A helical surface that mixes charged groups with greasy patches poses a chemical problem: a binder must cover the nonpolar parts while replacing the water it strips from the polar ones. Here that surface belongs to a tetratricopeptide repeat protein from a Bryobacterales bacterium, and the binder is a nanobody. All structures and binding outcomes below are computed, not measured in an assay.

Target: MAPLNETPRSAVQWHSAAMEELESGHIEDALRSLRRAVEIDPRAWRAWNDLGVVLEALGNRRDAVHCYGRALRAAPDAEEPRRNLMLLALGLSLERSLEMAPPRGNRALLATAR

Starting nanobody: QVQLVESGGGLVQAGGSLRLSCAASGIIFNIYIMAWYRQDPGKQRALVARIPRQGITNYDDSVKGRFTISRDNAKNTVHLQMNSLKPEDTAVYYCNAQLSSYSPGYWGQGTQVTVSS

Structure prediction before any mutation:
């Protein structure tokens, strides 16, 4: 059957497709759809935030930080990407601090962290 | 299809305890914000407790210190432990799942909690 609509999908349509794919458990399809949404509309802060959420849940924290940052550049007052970024960045900072071996009898990590 | 099924409601004396459970299917559970809401007769649903994927809980002031929300991502369940129950806690309690605060939420059918004096 021929498609009823020859117009390319909008960013909003890709974002909606991603939400449906998440409902069906198709997380990789959802990632592709979210990436298409933010490619088409780089100012779609909700799509950036949702992309970050999915990437974080999959363990790709570096890319998730980038996505939350893009969401905040598009909507500086948005609470959710700010909270998501802050919590994720804090976790990464704590991991980095714990990976640095302190000098014997001294916590040089405390002097250099921050 | 997304399904949220609550259980654990019932009748309990004031001062007693109940544990509500919500089993979720049809979503990738570990990425959702899970919450419990309650609805008094004739009123809008009100947030009781929320637990996002990061595990940082939020509570309505009226239940803080008495209720505890928790989630088990391995079993796709969220729970509400309700201690020191009061008659004003009487309501239908609903499980809720949202990817984000701006997304449409999914709701369970609700479970009745009745606290007698």
């Amino acid at each position: 059957m021929a498609p009823l609509n020859e117009t390319p999908r909008s960013a909003v349509q890709w974002h909606s497709a991603a939400m449906e794919e998440l409902e069906s458990g198709h997380i990789e399809d959802a990632l592709r759809s979210l990436r298409r949404a933010v490619e088409i509309d780089p100012r779609a802060w909700r799509a950036w935030n949702d992309l970050g959420v999915v990437l974080e849940a999959l363990g790709n924290r570096r890319d998730a930080v980038h996505c939350y940052g893009r969401a905040l550049r598009a909507a500086p007052d948005a609470e959710e990407p700010r909270r998501n970024l802050m919590l994720l960045a804090l976790g990464l900072s704590l991991e980095r601090s714990l990976e640095m071996a302190p000098p014997r009898g001294n916590r040089a990590l405390l002097a250099t962290a921050r | 299809q997304v399904q949220l099924v609550e259980s654990g409601g019932g009748l309990v004396q004031a001062g007693g305890s109940l544990r509500l459970s919500c089993a979720a299917s049809g979503i990738i559970f570990n990425i959702y914000i899970m919450a419990w809401y309650r609805q008094d007769p004739g009123k809008q649903r009100a947030l009781v407790a929320r637990i996002p994927r990061q595990g940082i809980t939020n509570y309505d002031d009226s239940v803080k210190g008495r209720f505890t929300i928790s989630r088990d991502n391995a079993k796709n369940t969220v729970h509400l432990q309700m201690n020191s129950l009061k008659p004003e806690d009487t309501a239908v309690y609903y499980c809720n799942a949202q990817l984000s605060s701006y997304s449409p939420g999914y709701w369970g059918q609700g479970t009745q909690v009745t606290v007698s004096s």

Numbering runs sequentially along each chain rather than following an antibody scheme. Every mutation is in the binder, made on the running best and judged against it.

## Candidate 1

Problem: Would you expect I28→F/L99→D to loosen the predicted hold on the target?

Solution: Yes, it loosens greatly, and no reliable pose emerges. I28 in CDR1 originally rests on target G25 and I27, and L99 in CDR3 on target M19, L22 and D50. Aspartate would bring negative charge to a greasy patch beside another carboxylate, though the bulkier phenylalanine may also contribute.

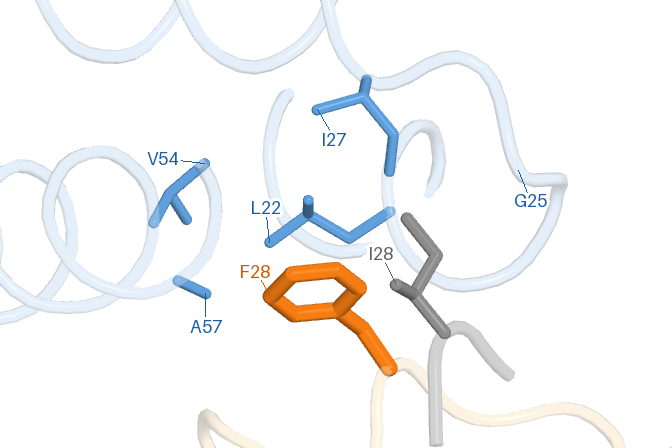
I28→F near target L22, G25 and I27, with the old side chain gray, the new one orange and target residues blue. These views use one predicted model apiece and draw its polar contacts as dashes; a bond that most other predictions lack is treated as absent in the text.

## Candidate 2

Problem: Would R53→K/S101→R hurt the modelled grip?

Solution: Yes, it should weaken binding severely; the model cannot place this variant confidently. R53 in CDR2 lies against target V53, forms a salt bridge with E56 and hydrogen-bonds to Y68. Lysine keeps the charge but lacks arginine's broad bonding group. S101 in CDR3 hydrogen-bonds to target E80, perhaps leaving little room for arginine.

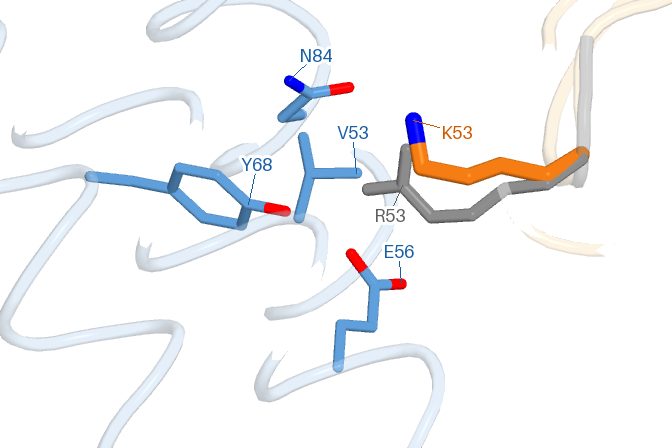
R53→K laid onto the earlier pose, beside target V53, E56 and Y68.

## Candidate 3

Problem: How does R53→N/Q54→I look for predicted binding?

Solution: Very poor, with no trustworthy pose. Asparagine is short and neutral, so it cannot form R53's salt bridge. Isoleucine could mimic Q54's packing on target L87, but not its hydrogen bond to N84.

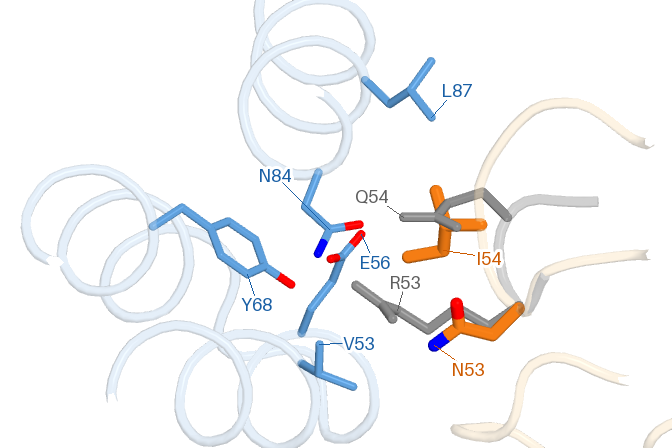
R53→N/Q54→I laid onto the earlier pose, near target E56, Y68, N84 and L87.

## Candidate 4

Problem: Compared with the running best, does P52→L/Y102→W improve predicted binding?

Solution: Yes, and it becomes the running best. In CDR2, P52 has no lasting contact, whereas leucine packs against target R83. In CDR3, tryptophan keeps tyrosine's packing on target W45, R46 and D50 and extends it to N49 and E80. It still hydrogen-bonds to D50, but no longer to N49 or the R46 backbone. Either mutation could explain the gain.

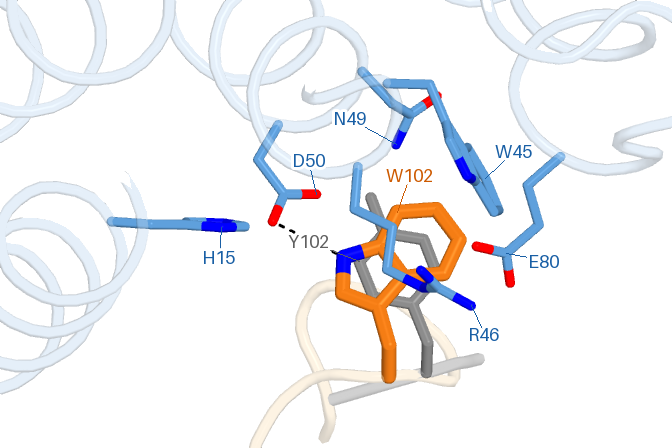
Y102→W among target W45, R46, N49, D50 and E80.

## Candidate 5

Problem: Would dropping R53→S/S100→K from the panel mean missing a better predicted binder?

Solution: No, predicted binding falls sharply and the pose is uncertain. Serine is too short for R53's partners, which now include target N84. S100 hydrogen-bonds to target N49 and D50; lysine complements the aspartate's charge but may be too long to fit.

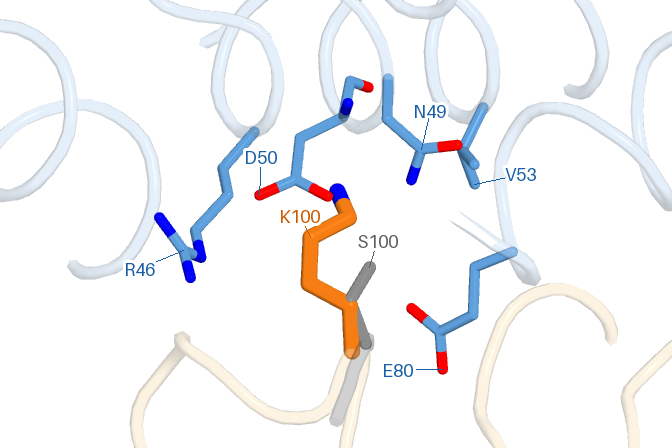
S100→K laid onto the earlier pose, near target R46, N49 and D50.

## Candidate 6

Problem: After L52→Y/S100→T, does predicted binding go down?

Solution: No, it stays about level, and the running best stands. Tyrosine covers target L87 as well as R83, while threonine only grazes N49, D50 and E80, losing serine's hydrogen bonds. The pose shifts: binder R53 releases target E56 and Y68, Q54 switches from target N84 to E56, and I28 meets target G25. Gains and losses may cancel.

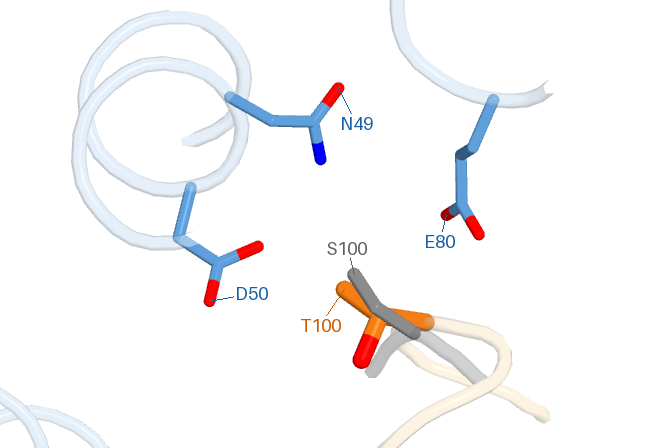
S100→T beside target N49, D50 and E80.

## Candidate 7

Problem: Would you expect R53→N/Y106→K to loosen the modelled hold?

Solution: Yes, it loosens. N53 keeps none of arginine's contacts. At CDR3 position 106, lysine retains tyrosine's packing on target E23 and adds a salt bridge, while binder L99 gains target V53. These additions apparently cannot make up for the missing arginine.

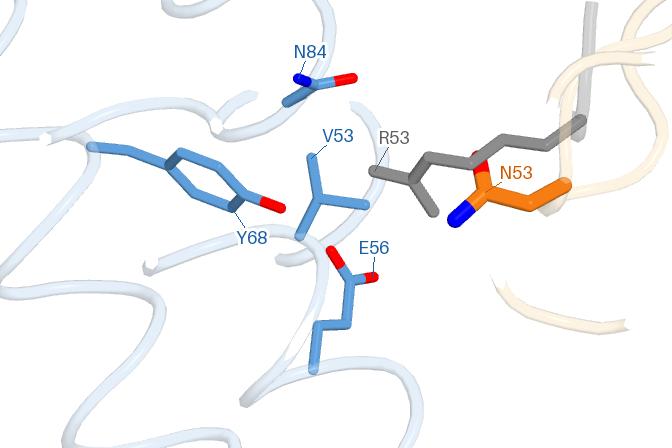
R53→N near target V53, E56, Y68 and N84.

## Candidate 8

Problem: Would L99→M/W102→L hurt the predicted grip?

Solution: Yes, badly, leaving no dependable pose. Leucine at 102 has neither a flat ring to lay against target W45 and R46 nor a donor for D50. Methionine at 99 remains greasy but is more flexible. Their separate effects are unknown.

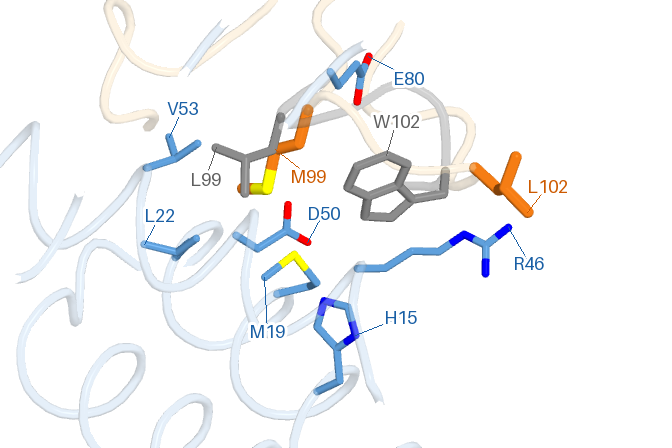
L99→M/W102→L laid onto the earlier pose, near target M19, L22, R46 and D50.

## Candidate 9

Problem: How does Q54→H/L99→W look for computed binding?

Solution: Poor; it deteriorates. Histidine still touches target L87 but hydrogen-bonds to E56 instead of N84. Tryptophan keeps leucine's packing partners and bonds to target D50, while binder S100 loses its own bond there. The large ring may disturb its neighbour, although the contacts do not settle the cause.

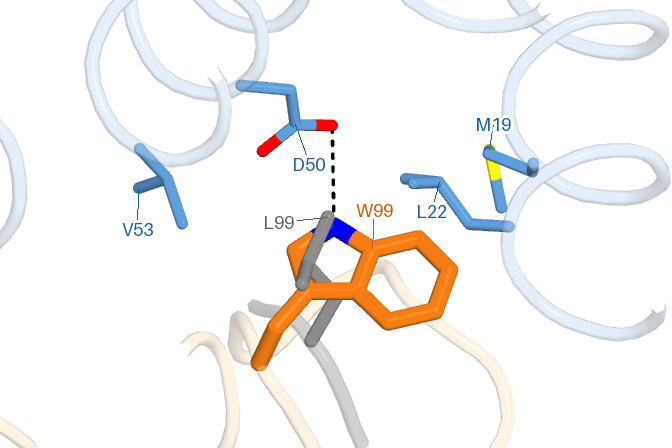
L99→W against target M19, L22, D50 and V53.

## Candidate 10

Problem: Compared with the running best, does W102→Y/Y106→H improve predicted binding?

Solution: No, it is on a par and is not carried forward. Y102 trades tryptophan's wider packing for hydrogen bonds to target N49 and the R46 backbone. H106 stays against target E23 and adds a hydrogen bond. Both rings seem workable at 102.

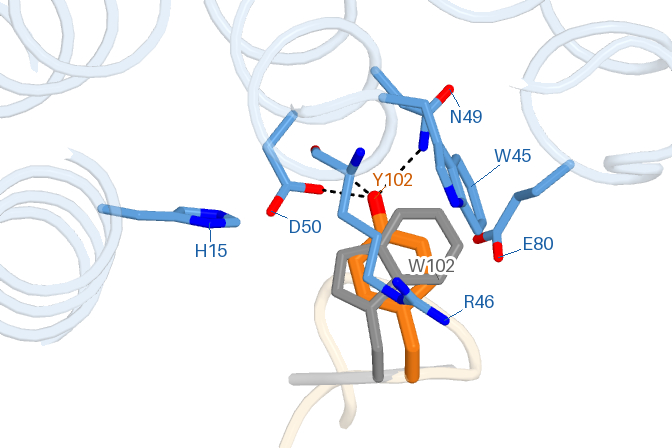
W102→Y among target W45, R46, N49 and D50.

## Candidate 11

Problem: Would dropping P104→R/Y106→N mean missing a better predicted binder?

Solution: Yes, it is predicted to bind better and becomes the running best. P104 in CDR3 has no persistent partner, but arginine forms a salt bridge with target E23. Asparagine replaces tyrosine's packing on that glutamate with a hydrogen bond. Together they plausibly satisfy the carboxylate better.

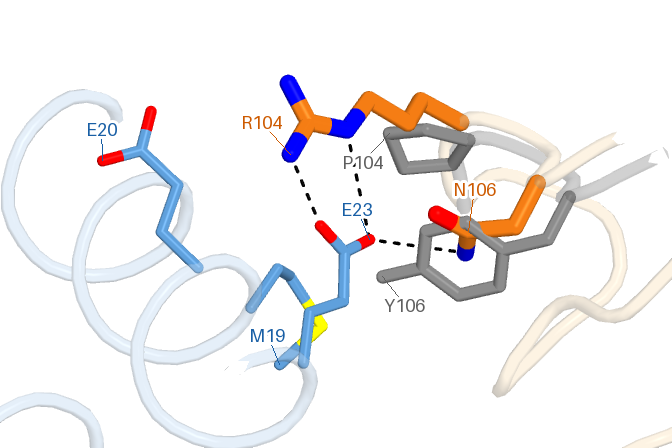
P104→R/Y106→N near target M19, E20 and E23.

## Candidate 12

Problem: After I33→L/L99→G, does modelled binding go down?

Solution: Yes, steeply. I33 in CDR1 only brushes target E80, and leucine makes no regular contact. Glycine leaves target M19, L22 and D50 without L99's cover and may loosen the loop. Binder S100 bonds to target E80, S101 moves from E80 to D50, and W102 leaves target W45.

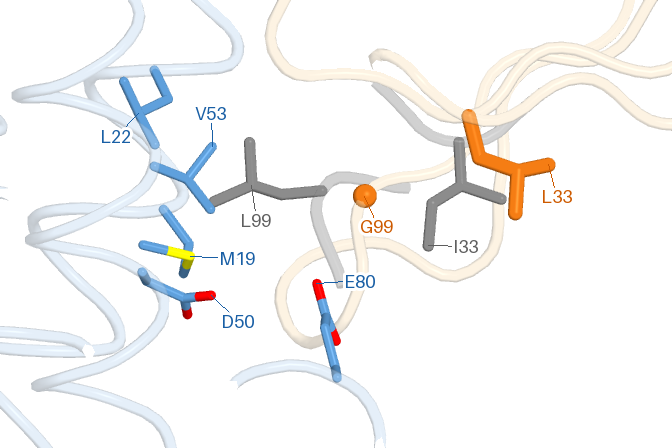
I33→L/L99→G near target M19, L22, D50 and E80.

## Candidate 13

Problem: Would you expect I28→P/W102→Y to loosen the predicted hold?

Solution: No, it tightens, giving a new running best. Position 28 moves from target I27 to L22, where proline offers a compact nonpolar ring and may stiffen CDR1. Y102 again exchanges some packing for bonds to target N49 and the R46 backbone. Candidate 10 hints that proline matters more, but neither mutation is tested alone.

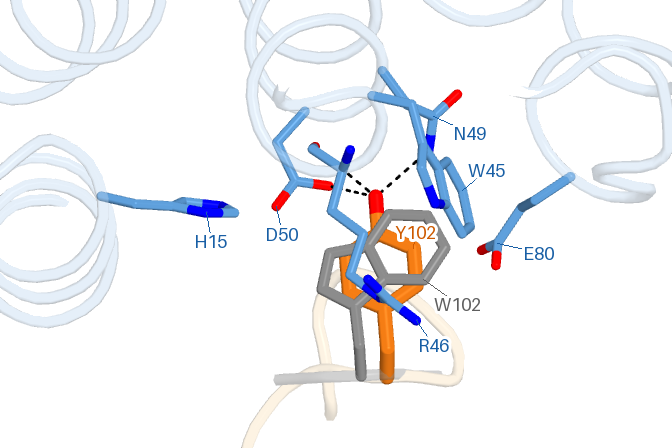
W102→Y beside target W45, R46, N49, D50 and E80.

## Candidate 14

Problem: Would P28→A/L52→E hurt the computed grip?

Solution: Yes, it should weaken binding greatly. Alanine touches target I27 instead of L22, and binder I31 loses target V53. Glutamate turns leucine's packing on target R83 into a salt bridge, which may not repay the cost of shedding water or the altered CDR1 fit.

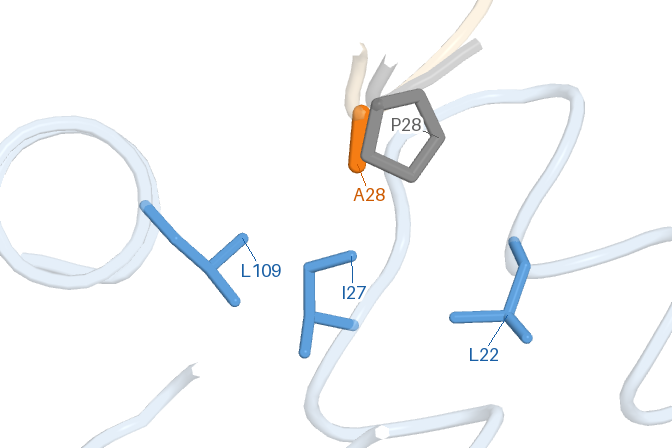
P28→A near target L22 and I27.

## Candidate 15

Problem: How does P28→T/R104→P look for predicted binding?

Solution: Poor; it declines. Threonine merely skims target L22 and I27, and binder I31 again loses target V53, suggesting that P28 helps position its loop. Proline at 104 also gives up the salt bridge to target E23, so both mutations may cost something.

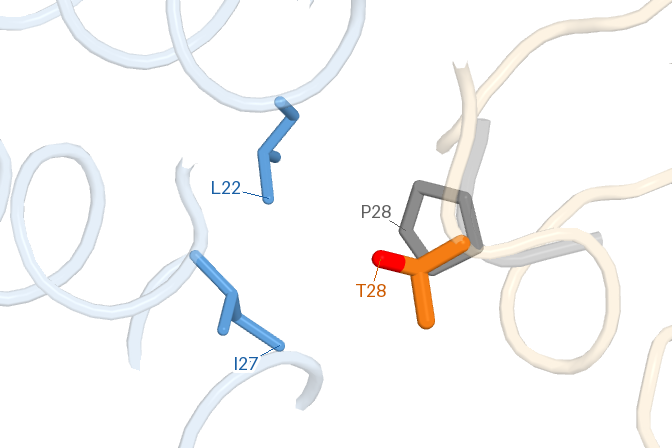
P28→T beside target L22 and I27.

## Candidate 16

Problem: Compared with the running best, does Y32→R/L99→I improve predicted binding?

Solution: No, it drops markedly. In CDR1, R32 sits as lightly on target L22 and E23 as tyrosine does. I99 keeps target M19 and L22 but misses D50. Binder I31, S100 and R104 lose their links to target A57, D50 and E23, respectively. Isoleucine's branch near the backbone may distort CDR3, or the added arginine may repel R104.

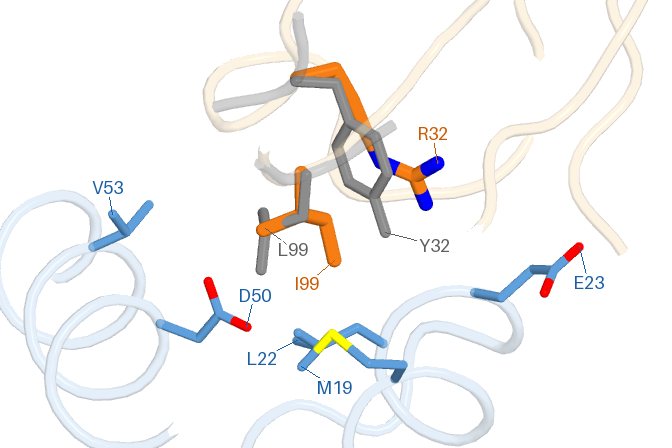
Y32→R/L99→I near target M19, L22, E23 and D50.

## Candidate 17

Problem: Would dropping I33→K/R53→S mean missing a better predicted binder?

Solution: No, predicted binding is far weaker. K33 turns a faint contact with target E80 into a salt bridge, but sits near the like-charged R83. S53 loses all of arginine's contacts, and binder Q54 and Y102 lose bonds to target N84 and the R46 backbone. New contacts from binder Y32 and I56 apparently do not compensate.

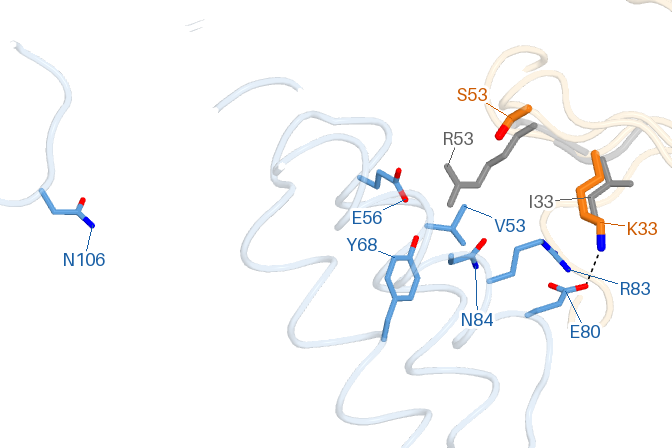
I33→K/R53→S near target E56, Y68, E80, R83 and N84.

## What the target wants

Candidate 13 is the best design overall, with a confidently modelled interface and much better predicted binding than the start. It carries I28→P/P52→L/P104→R/Y106→N, with tyrosine restored at 102.

Final nanobody: QVQLVESGGGLVQAGGSLRLSCAASGIPFNIYIMAWYRQDPGKQRALVARILRQGITNYDDSVKGRFTISRDNAKNTVHLQMNSLKPEDTAVYYCNAQLSSYSRGNWGQGTQVTVSS

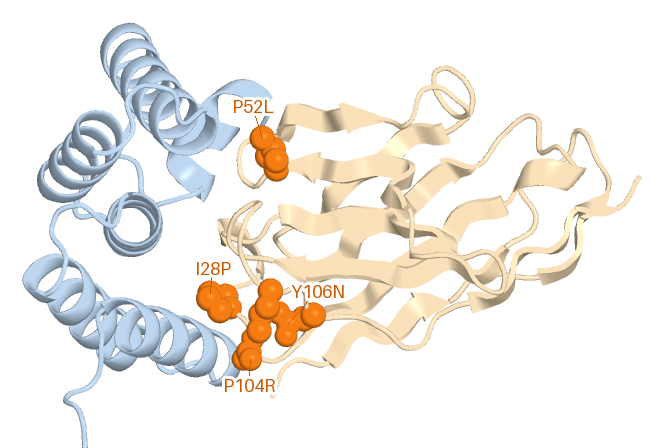
The final complex, with the target pale blue, the binder pale orange and side chains that differ from the start as orange spheres.

Because mutations come in pairs, individual preferences remain inferences. In CDR2, the predictions favor arginine at 53, spanning target V53, E56, Y68 and N84, flanked by an uncharged packing residue at 52 against target R83 and glutamine at 54 for target N84 and L87.

In CDR3, they favor leucine at 99 over target M19 and L22, small hydroxyl side chains at 100 and 101 for target D50 and E80, and a hydrogen-bonding aromatic at 102 against target W45, R46 and D50. Arginine at 104 and asparagine at 106 suit target E23. In CDR1, they favor proline at 28 on target L22, with I31 resting on target V53 and A57.

The predictions argue against replacing R53 or L99, even with similar residues, removing the ring at 102, or adding a salt bridge at the expense of established packing or next to a like charge.